# Tuning a nanobody against a Parcubacteria lactamase

How do you grip a surface that mixes greasy patches with charges of both signs? This site, on a lactamase from the Parcubacteria group, is built from strands, loops and a little helix. Leucine, proline and tyrosine offer surface to bury, but histidine, arginine and acidic residues lie among them, and covering those costs them their water unless the binder supplies a polar partner.

All structures and binding effects here were computed, and none was measured in a laboratory.

Target sequence: MIITYHGGECLKFSQGDTTLVLNPHDKKSSFGGVRFGANVVAVSLHHPDFNATESITGNPFVIDTPGEYEVGEVGVRGYGILVNYDGEPRYNTIYQIHFEGINIVHLGALQDVDIDPKILGEFGDIDILILPIGGGDVLQVPAAAKLATKLEAHAVIPVHYDKAALTAFLKELDSAAQPLEKFTIKKKDLEALQGEVVVLSA

Starting nanobody (VHH): QVQLVESGGGLVQPGGSLRLSCVASGFTSNFWMMNWFRQAPGKEREFVAGVVSPDDETYYADSVKGRFTVSRDDAKNTVYLQMNSLKPEDTGVYYCKRIDFGLNIELWGQGTQVTVSS

This is the structural model for those sequences.
Amino acid sequence: MIITYHGGECLKFSQGDTTLVLNPHDKKSSFGGVRFGANVVAVSLHHPDFNATESITGNPFVIDTPGEYEVGEVGVRGYGILVNYDGEPRYNTIYQIHFEGINIVHLGALQDVDIDPKILGEFGDIDILILPIGGGDVLQVPAAAKLATKLEAHAVIPVHYDKAALTAFLKELDSAAQPLEKFTIKKKDLEALQGEVVVLSA
Amino acid sequence: QVQLVESGGGLVQPGGSLRLSCVASGFTSNFWMMNWFRQAPGKEREFVAGVVSPDDETYYADSVKGRFTVSRDDAKNTVYLQMNSLKPEDTGVYYCKRIDFGLNIELWGQGTQVTVSS
């Protein structure tokens, strides 16, 4: 499986003929626009920073609400949490994704470390944790680092940040991670990792 | 064609009550948020109260908590804002906003004036 980061909270996951995109940002967003082909698009938040599904080609299946979905080889489970984003209450979906035997959790626009224990209990063994670290309307670095440690994921991918937040996050987790253009991995490679911070270049 | 129509605004004395309605038409999704906002003269629009479907969870700004209640009547496609113990600082234009996840759109109503004055 190949993972690339495109700024904001946007990631692309690919294996063979299957492509999943999370949180494509609109050209109106401060993150700018994106344009990809995909089979599946998942949207954590109804906001231009997350929901540019019209920019995704290939007639994707759109997941934009909590629930359980199975689309080809991609399993998705979504859990809704109210957040305040861009000056108002919004509905943030945490996604748990099963793809290529890999258990991926994307926290979306989470802003509070206190996740409902019923939701936490559904995560199981997290292979890849994706969480915002940039502060403001999302988790701040100290809280994000604490949550990443608490969840005990094999790999941790920070998203939604500026350079200062990334530097602080790496320091908080005592990580020497260098930016990668892509993360190419298999399930067995992740089993050897414990709390490995993976920084992806946008 | 989708539409939001607010009603129920008016002039009321301090301590009085009003009920605002937001009627949604043309929507087919069960997944949405309906948020009430208000704008006082010379001020920015501020969040007041809201509800999310299907969880039916209601949430409130601190300034209105305990005085305002959001409810819904799905048979009428309507969300209500019951405003009790009104104060002069509650004066403003009240807007409903719908975030419809199925249509991937945000829509504002036209607003209804609420004036709390003796």

Numbering is sequential along each chain, rather than by an antibody scheme. Every substitution was made in the nanobody, and each round was built on and compared with the running best.

## Round 1: E106Y

E106, in CDR3, lay against the target's H46 and formed a salt bridge with its R90. Replacing it with tyrosine made predicted binding much worse.

The variant could not be placed reliably on the target. Tyrosine is bulky and neutral, so losing the charge pair with R90 was a plausible cause.

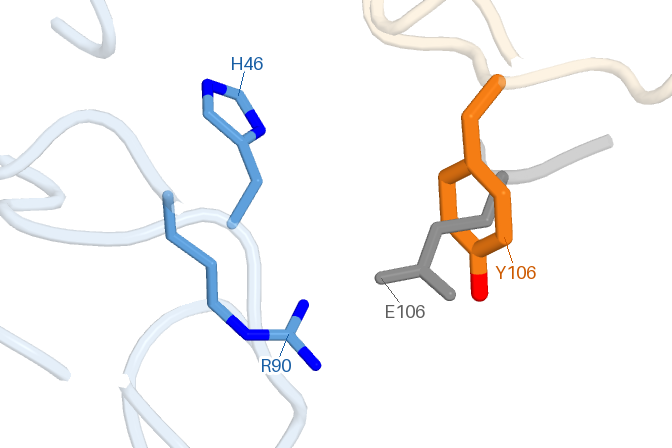
E106Y near target H46 and R90, with the old side chain in gray, the new one in orange and target residues in blue. Each close-up shows one of several predicted models, with close polar atoms joined by dashes; only those that persist from model to model count as bonds in the text.

## Round 2: N104H and E106H

CDR3's N104 hydrogen-bonded to target H46 and N51, while E106 paired with target R90. Predicted affinity after both became histidine was greatly reduced.

No dependable binding geometry emerged. Histidine cannot supply glutamate's negative charge, though either substitution could have done the damage.

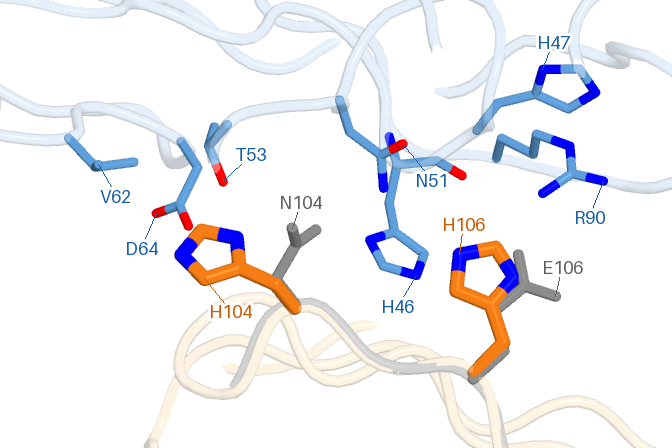
N104H and E106H laid onto the earlier design's pose, near target H46, N51 and R90.

## Round 3: M33T

M33, in CDR1, rested on target R90 and Y91. With threonine in its place, the nanobody was expected to bind far more weakly.

The modelled complex was too uncertain to read. A short, branched, polar side chain probably could not cover the surface that methionine reached.

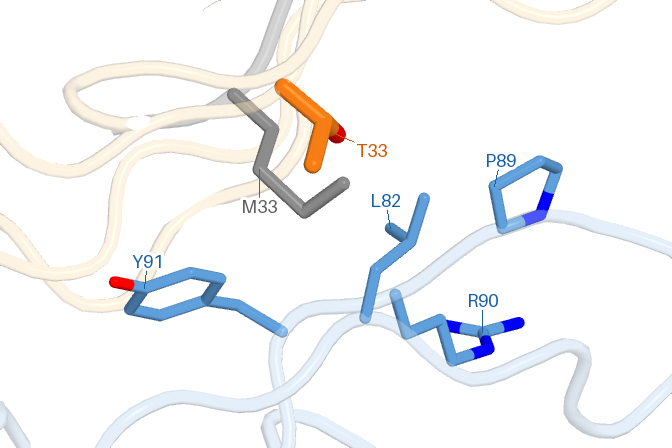
M33T beside target P89, R90 and Y91.

## Round 4: E57L

E57, in CDR2, leaned against target L82. The effect of E57L on computed binding was positive, and this became the running best.

Leucine touched the same residue. The likely benefit was a better chemical match, since a hydrocarbon now met the target's leucine where a charged group had been.

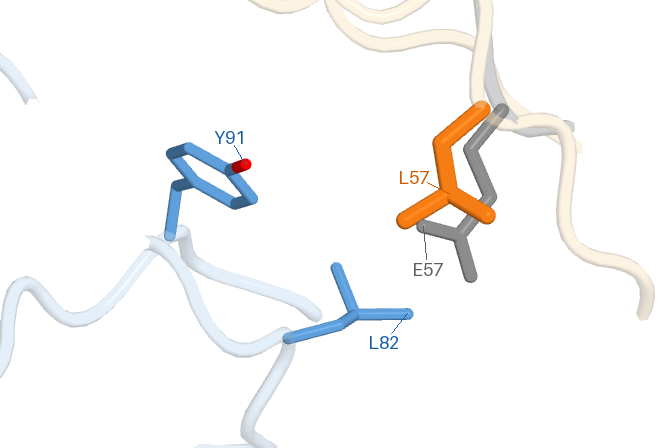
E57L with target L82 and Y91.

## Round 5: M33I and G102P

In the running best, M33 contacted target P89, R90 and Y91, while CDR3's G102 had no consistent partner. Together, M33I and G102P seemed to diminish predicted affinity severely.

The pose was unresolved. Isoleucine branches close to the backbone and proline restricts a loop's shape, so either might have spoiled the fit.

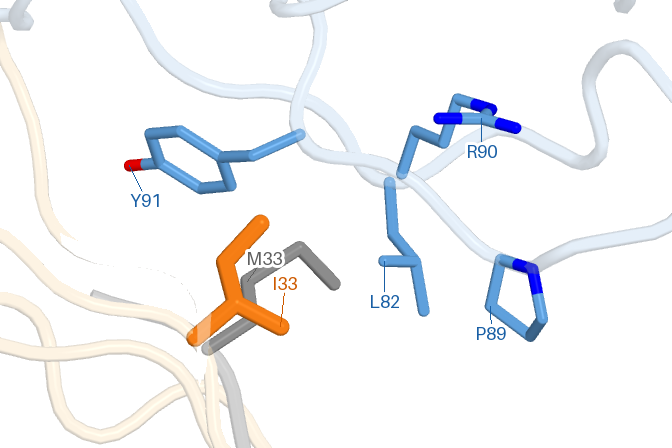
M33I near target P89, R90 and Y91.

## Round 6: N104R

N104 sat against target H46, hydrogen-bonding to it and to N51. Modelled affinity following N104R turned out about the same, and asparagine stayed.

Arginine gave up those partners, reaching target V62 and forming a salt bridge with D64. The new interactions apparently just repaid the lost ones.

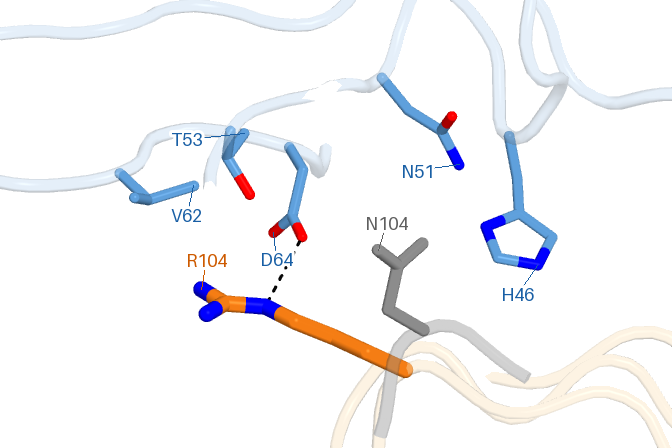
N104R among target H46, N51, V62 and D64.

## Round 7: K97N and F101M

Both positions are in CDR3. K97 formed a salt bridge with target E88, despite sitting near the like-charged R90, and F101 nestled against target H46, T65 and Y91. With K97N and F101M, predicted binding worsened sharply.

N97 had no lasting contact, and M101 kept only Y91. Elsewhere, the nanobody's N35 lost a hydrogen bond to the backbone of target P89, its I99 met R90, and its E106 ended up near the like-charged E88. Losing the charge pair and the aromatic ring could both have contributed.

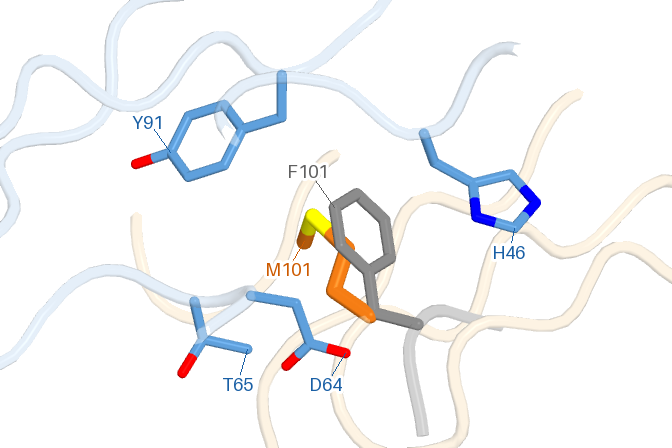
F101M with target H46, T65 and Y91.

## Round 8: N104T and E106S

N104 and E106 flanked target H46, with N104 also bonding to N51 and E106 to R90. Computed affinity after N104T and E106S was far lower.

T104 only grazed target D64, and S106 found no stable partner. These small hydroxyl side chains were probably too short to maintain the polar network.

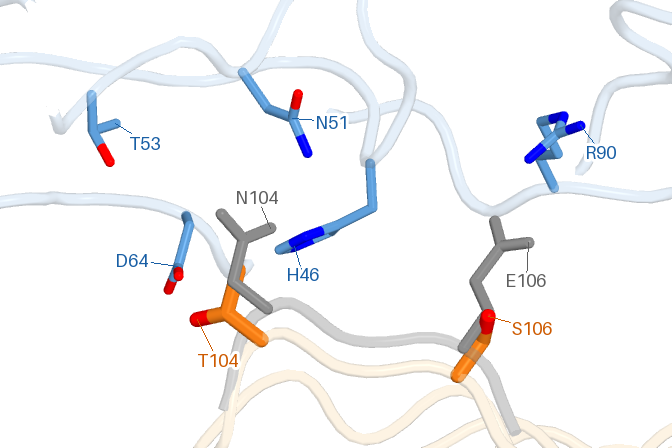
N104T and E106S near target H46, N51, D64 and R90.

## Round 9: Y59F and F101G

CDR2's Y59 covered target L82 and P89, and F101 covered target H46, T65 and Y91. Carrying Y59F and F101G, the nanobody was predicted to bind much less well.

There was no trustworthy pose to inspect. Deleting the whole side chain at 101 was chemically more drastic than removing a hydroxyl at 59, but their effects were not separated.

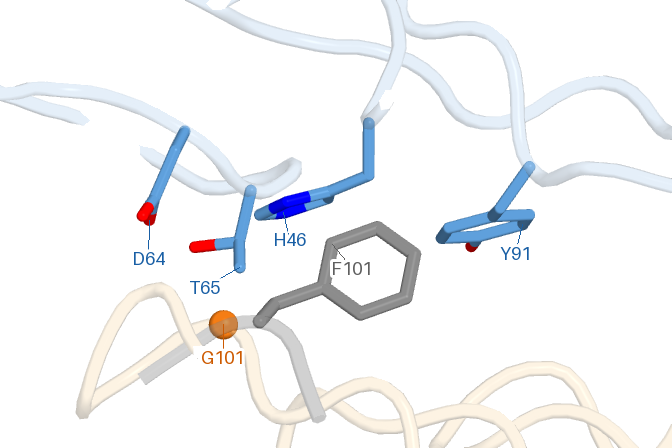
F101G beside target H46, T65 and Y91.

## Round 10: E106Y

This substitution returned, now alongside L57, with E106 still touching target H46 and paired with R90. Its effect on predicted binding was strongly negative.

This time the tyrosine could be placed, lying against H46 and hydrogen-bonding to the backbone of target H46 and H47. Those bonds apparently could not make up for removing the acid near R90.

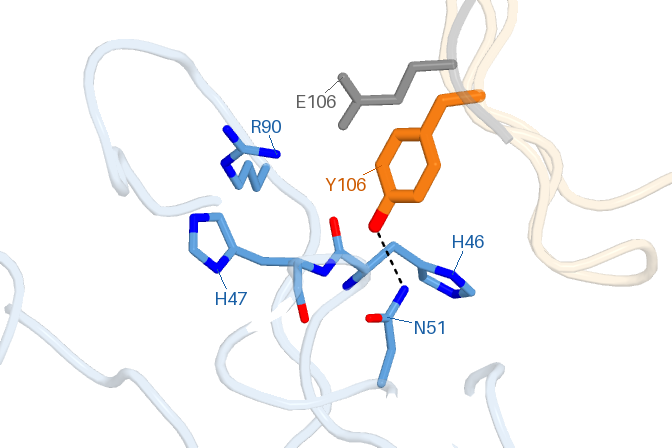
E106Y with target H46, H47 and R90.

## Round 11: I99V and E106K

CDR3's I99 touched target H46, as did E106, the partner of target R90. I99V with E106K appeared to weaken modelled affinity drastically.

No convincing complex was obtained. Lysine would put a positive charge near R90, a likely liability, although trimming I99 may also have mattered.

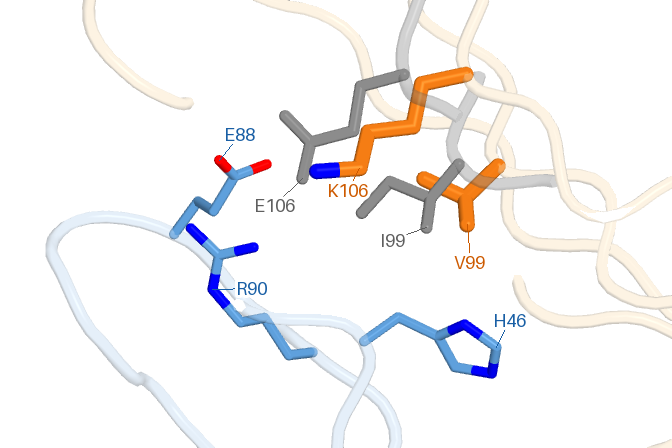
E106K and I99V near target H46, E88 and R90.

## Round 12: M33I

Here M33, which spanned target P89, R90 and Y91, was changed alone. Predicted affinity following M33I came out far lower.

The nanobody again had no well-defined placement, so round 5's proline was not needed for a large loss. Isoleucine and threonine both branch at the beta carbon, which suggests that this position depended on methionine's flexible reach, beyond simple greasiness.

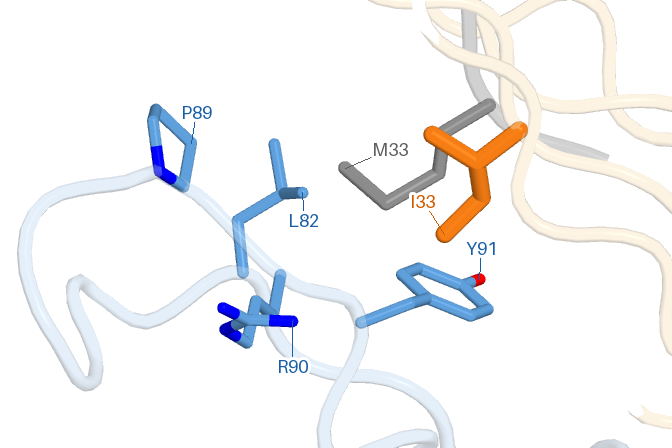
M33I with target L82, P89, R90 and Y91.

## Round 13: F31P and K97N

CDR1's F31 rested against target T65, and K97 paired with target E88. With F31P and K97N, computed binding deteriorated greatly.

The pose remained uncertain. Proline may have distorted CDR1, and asparagine could not keep the salt bridge. K97N had now appeared in both this variant and round 7's, but never alone.

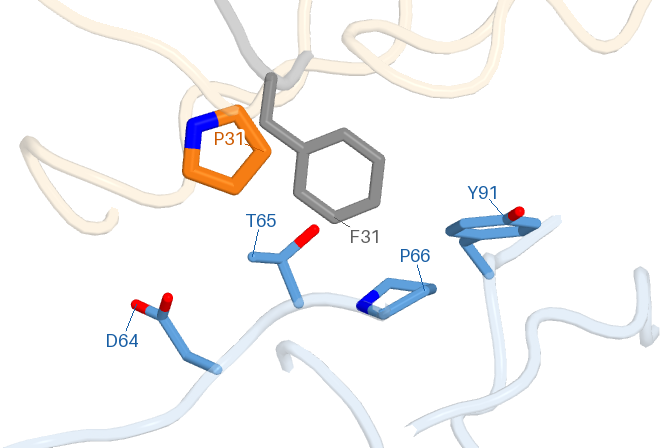
F31P near target T65, P66 and Y91.

## Round 14: I99Q and N104S

I99 and N104 both touched target H46, with N104 hydrogen-bonding to it and to N51. Expected affinity after I99Q and N104S was reduced.

Q99 still met H46, but S104 merely brushed target D64, and the nanobody's E106 lost its salt bridge to R90. The substitutions may have loosened CDR3's polar network beyond their own positions.

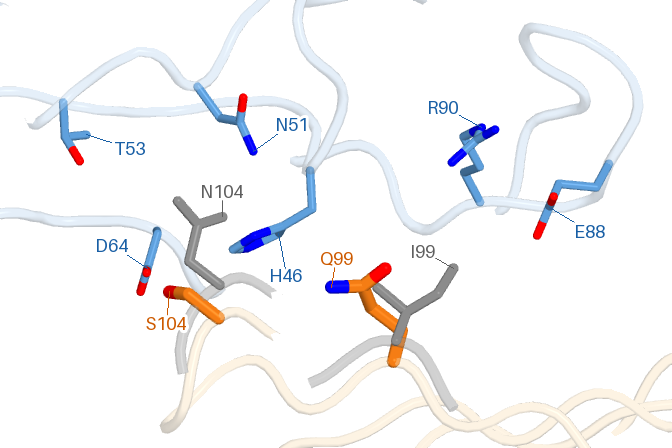
N104S and I99Q among target H46, N51, D64 and R90.

## Round 15: F101W and E106D

F101 lay against target H46, T65 and Y91, and E106 bridged to target R90 beside H46. With F101W and E106D, the nanobody was predicted to bind better, and it became the running best.

W101 kept the old contacts and added target D64, including a hydrogen bond to its backbone. Tryptophan's larger ring and NH donor plausibly suited this partly polar patch. D106 hydrogen-bonded to H46 and retained the negative charge, though it showed no salt bridge here. Neither substitution could be credited alone.

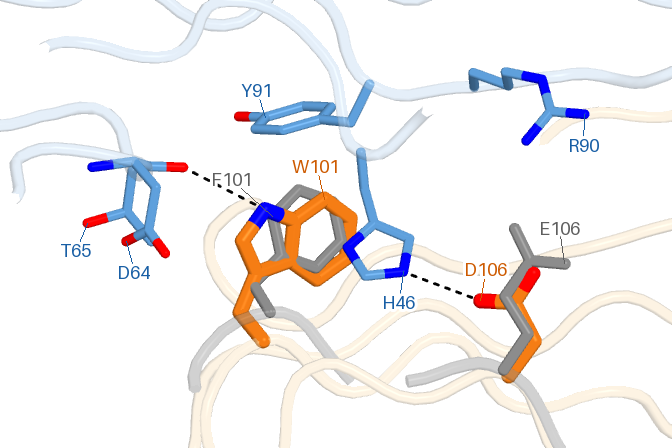
F101W and E106D with target H46, D64, T65, R90 and Y91.

## Round 16: P54F and N104Y

CDR2's P54 made no regular contact, and N104 by now only hydrogen-bonded to target H46. The effect of P54F and N104Y on modelled binding was positive, and both were kept.

F54 settled against target P66 and Y91, which the nanobody's F31 no longer touched. Y104 lay along target H46, N51 and T53 and hydrogen-bonded to D64. The nanobody's N35 and W101 gained hydrogen bonds to E88 and H46 respectively, while its I99 met R90 and its M33 left P89. Broader aromatic coverage probably helped, though each ring's share was unknown.

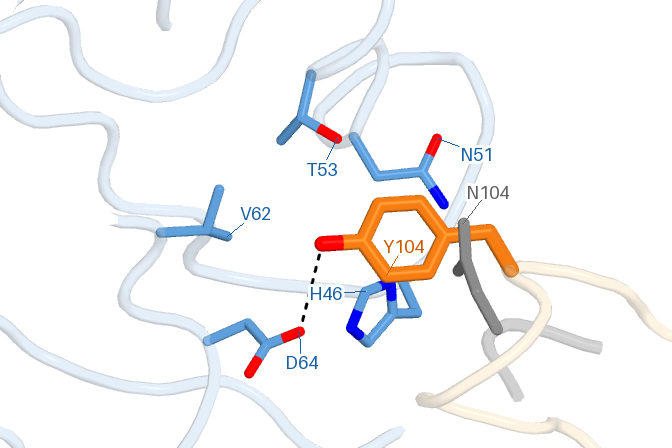
N104Y with target H46, N51, T53 and D64.

## The overall best

The best design carried P54F, E57L, F101W, N104Y and E106D. It was predicted to bind far better than the starting nanobody, with a confidently modelled interface in which D106 formed a salt bridge with target R90.

Final sequence: QVQLVESGGGLVQPGGSLRLSCVASGFTSNFWMMNWFRQAPGKEREFVAGVVSFDDLTYYADSVKGRFTVSRDDAKNTVYLQMNSLKPEDTGVYYCKRIDWGLYIDLWGQGTQVTVSS

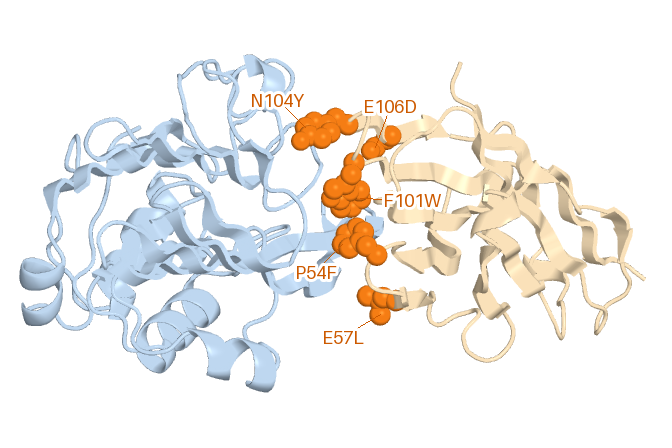
The final complex, with the target in pale blue, the nanobody in pale orange and side chains that differ from the start as orange spheres.

## What this target wants

The predictions favor complementary charges opposite target E88 and R90, namely lysine at binder position 97 and an acid at 106. They also favor methionine at 33 against target R90 and Y91, and leucine at 57 against target L82.

Around target H46 and D64, the best model used aromatics that can donate hydrogen bonds, W101 and Y104, while binder F54 covered target P66 and Y91. These arrived in paired substitutions, so their individual value is less certain. The binder's unchanged F31, N35, F37, F47, V52, D55, Y59 and I99 completed the interface.

The predictions argue most directly against beta-branched residues at 33 and against removing the acid at 106. Variants that neutralized 97 or shrank 101 or 104 also fared poorly, though always with another substitution present.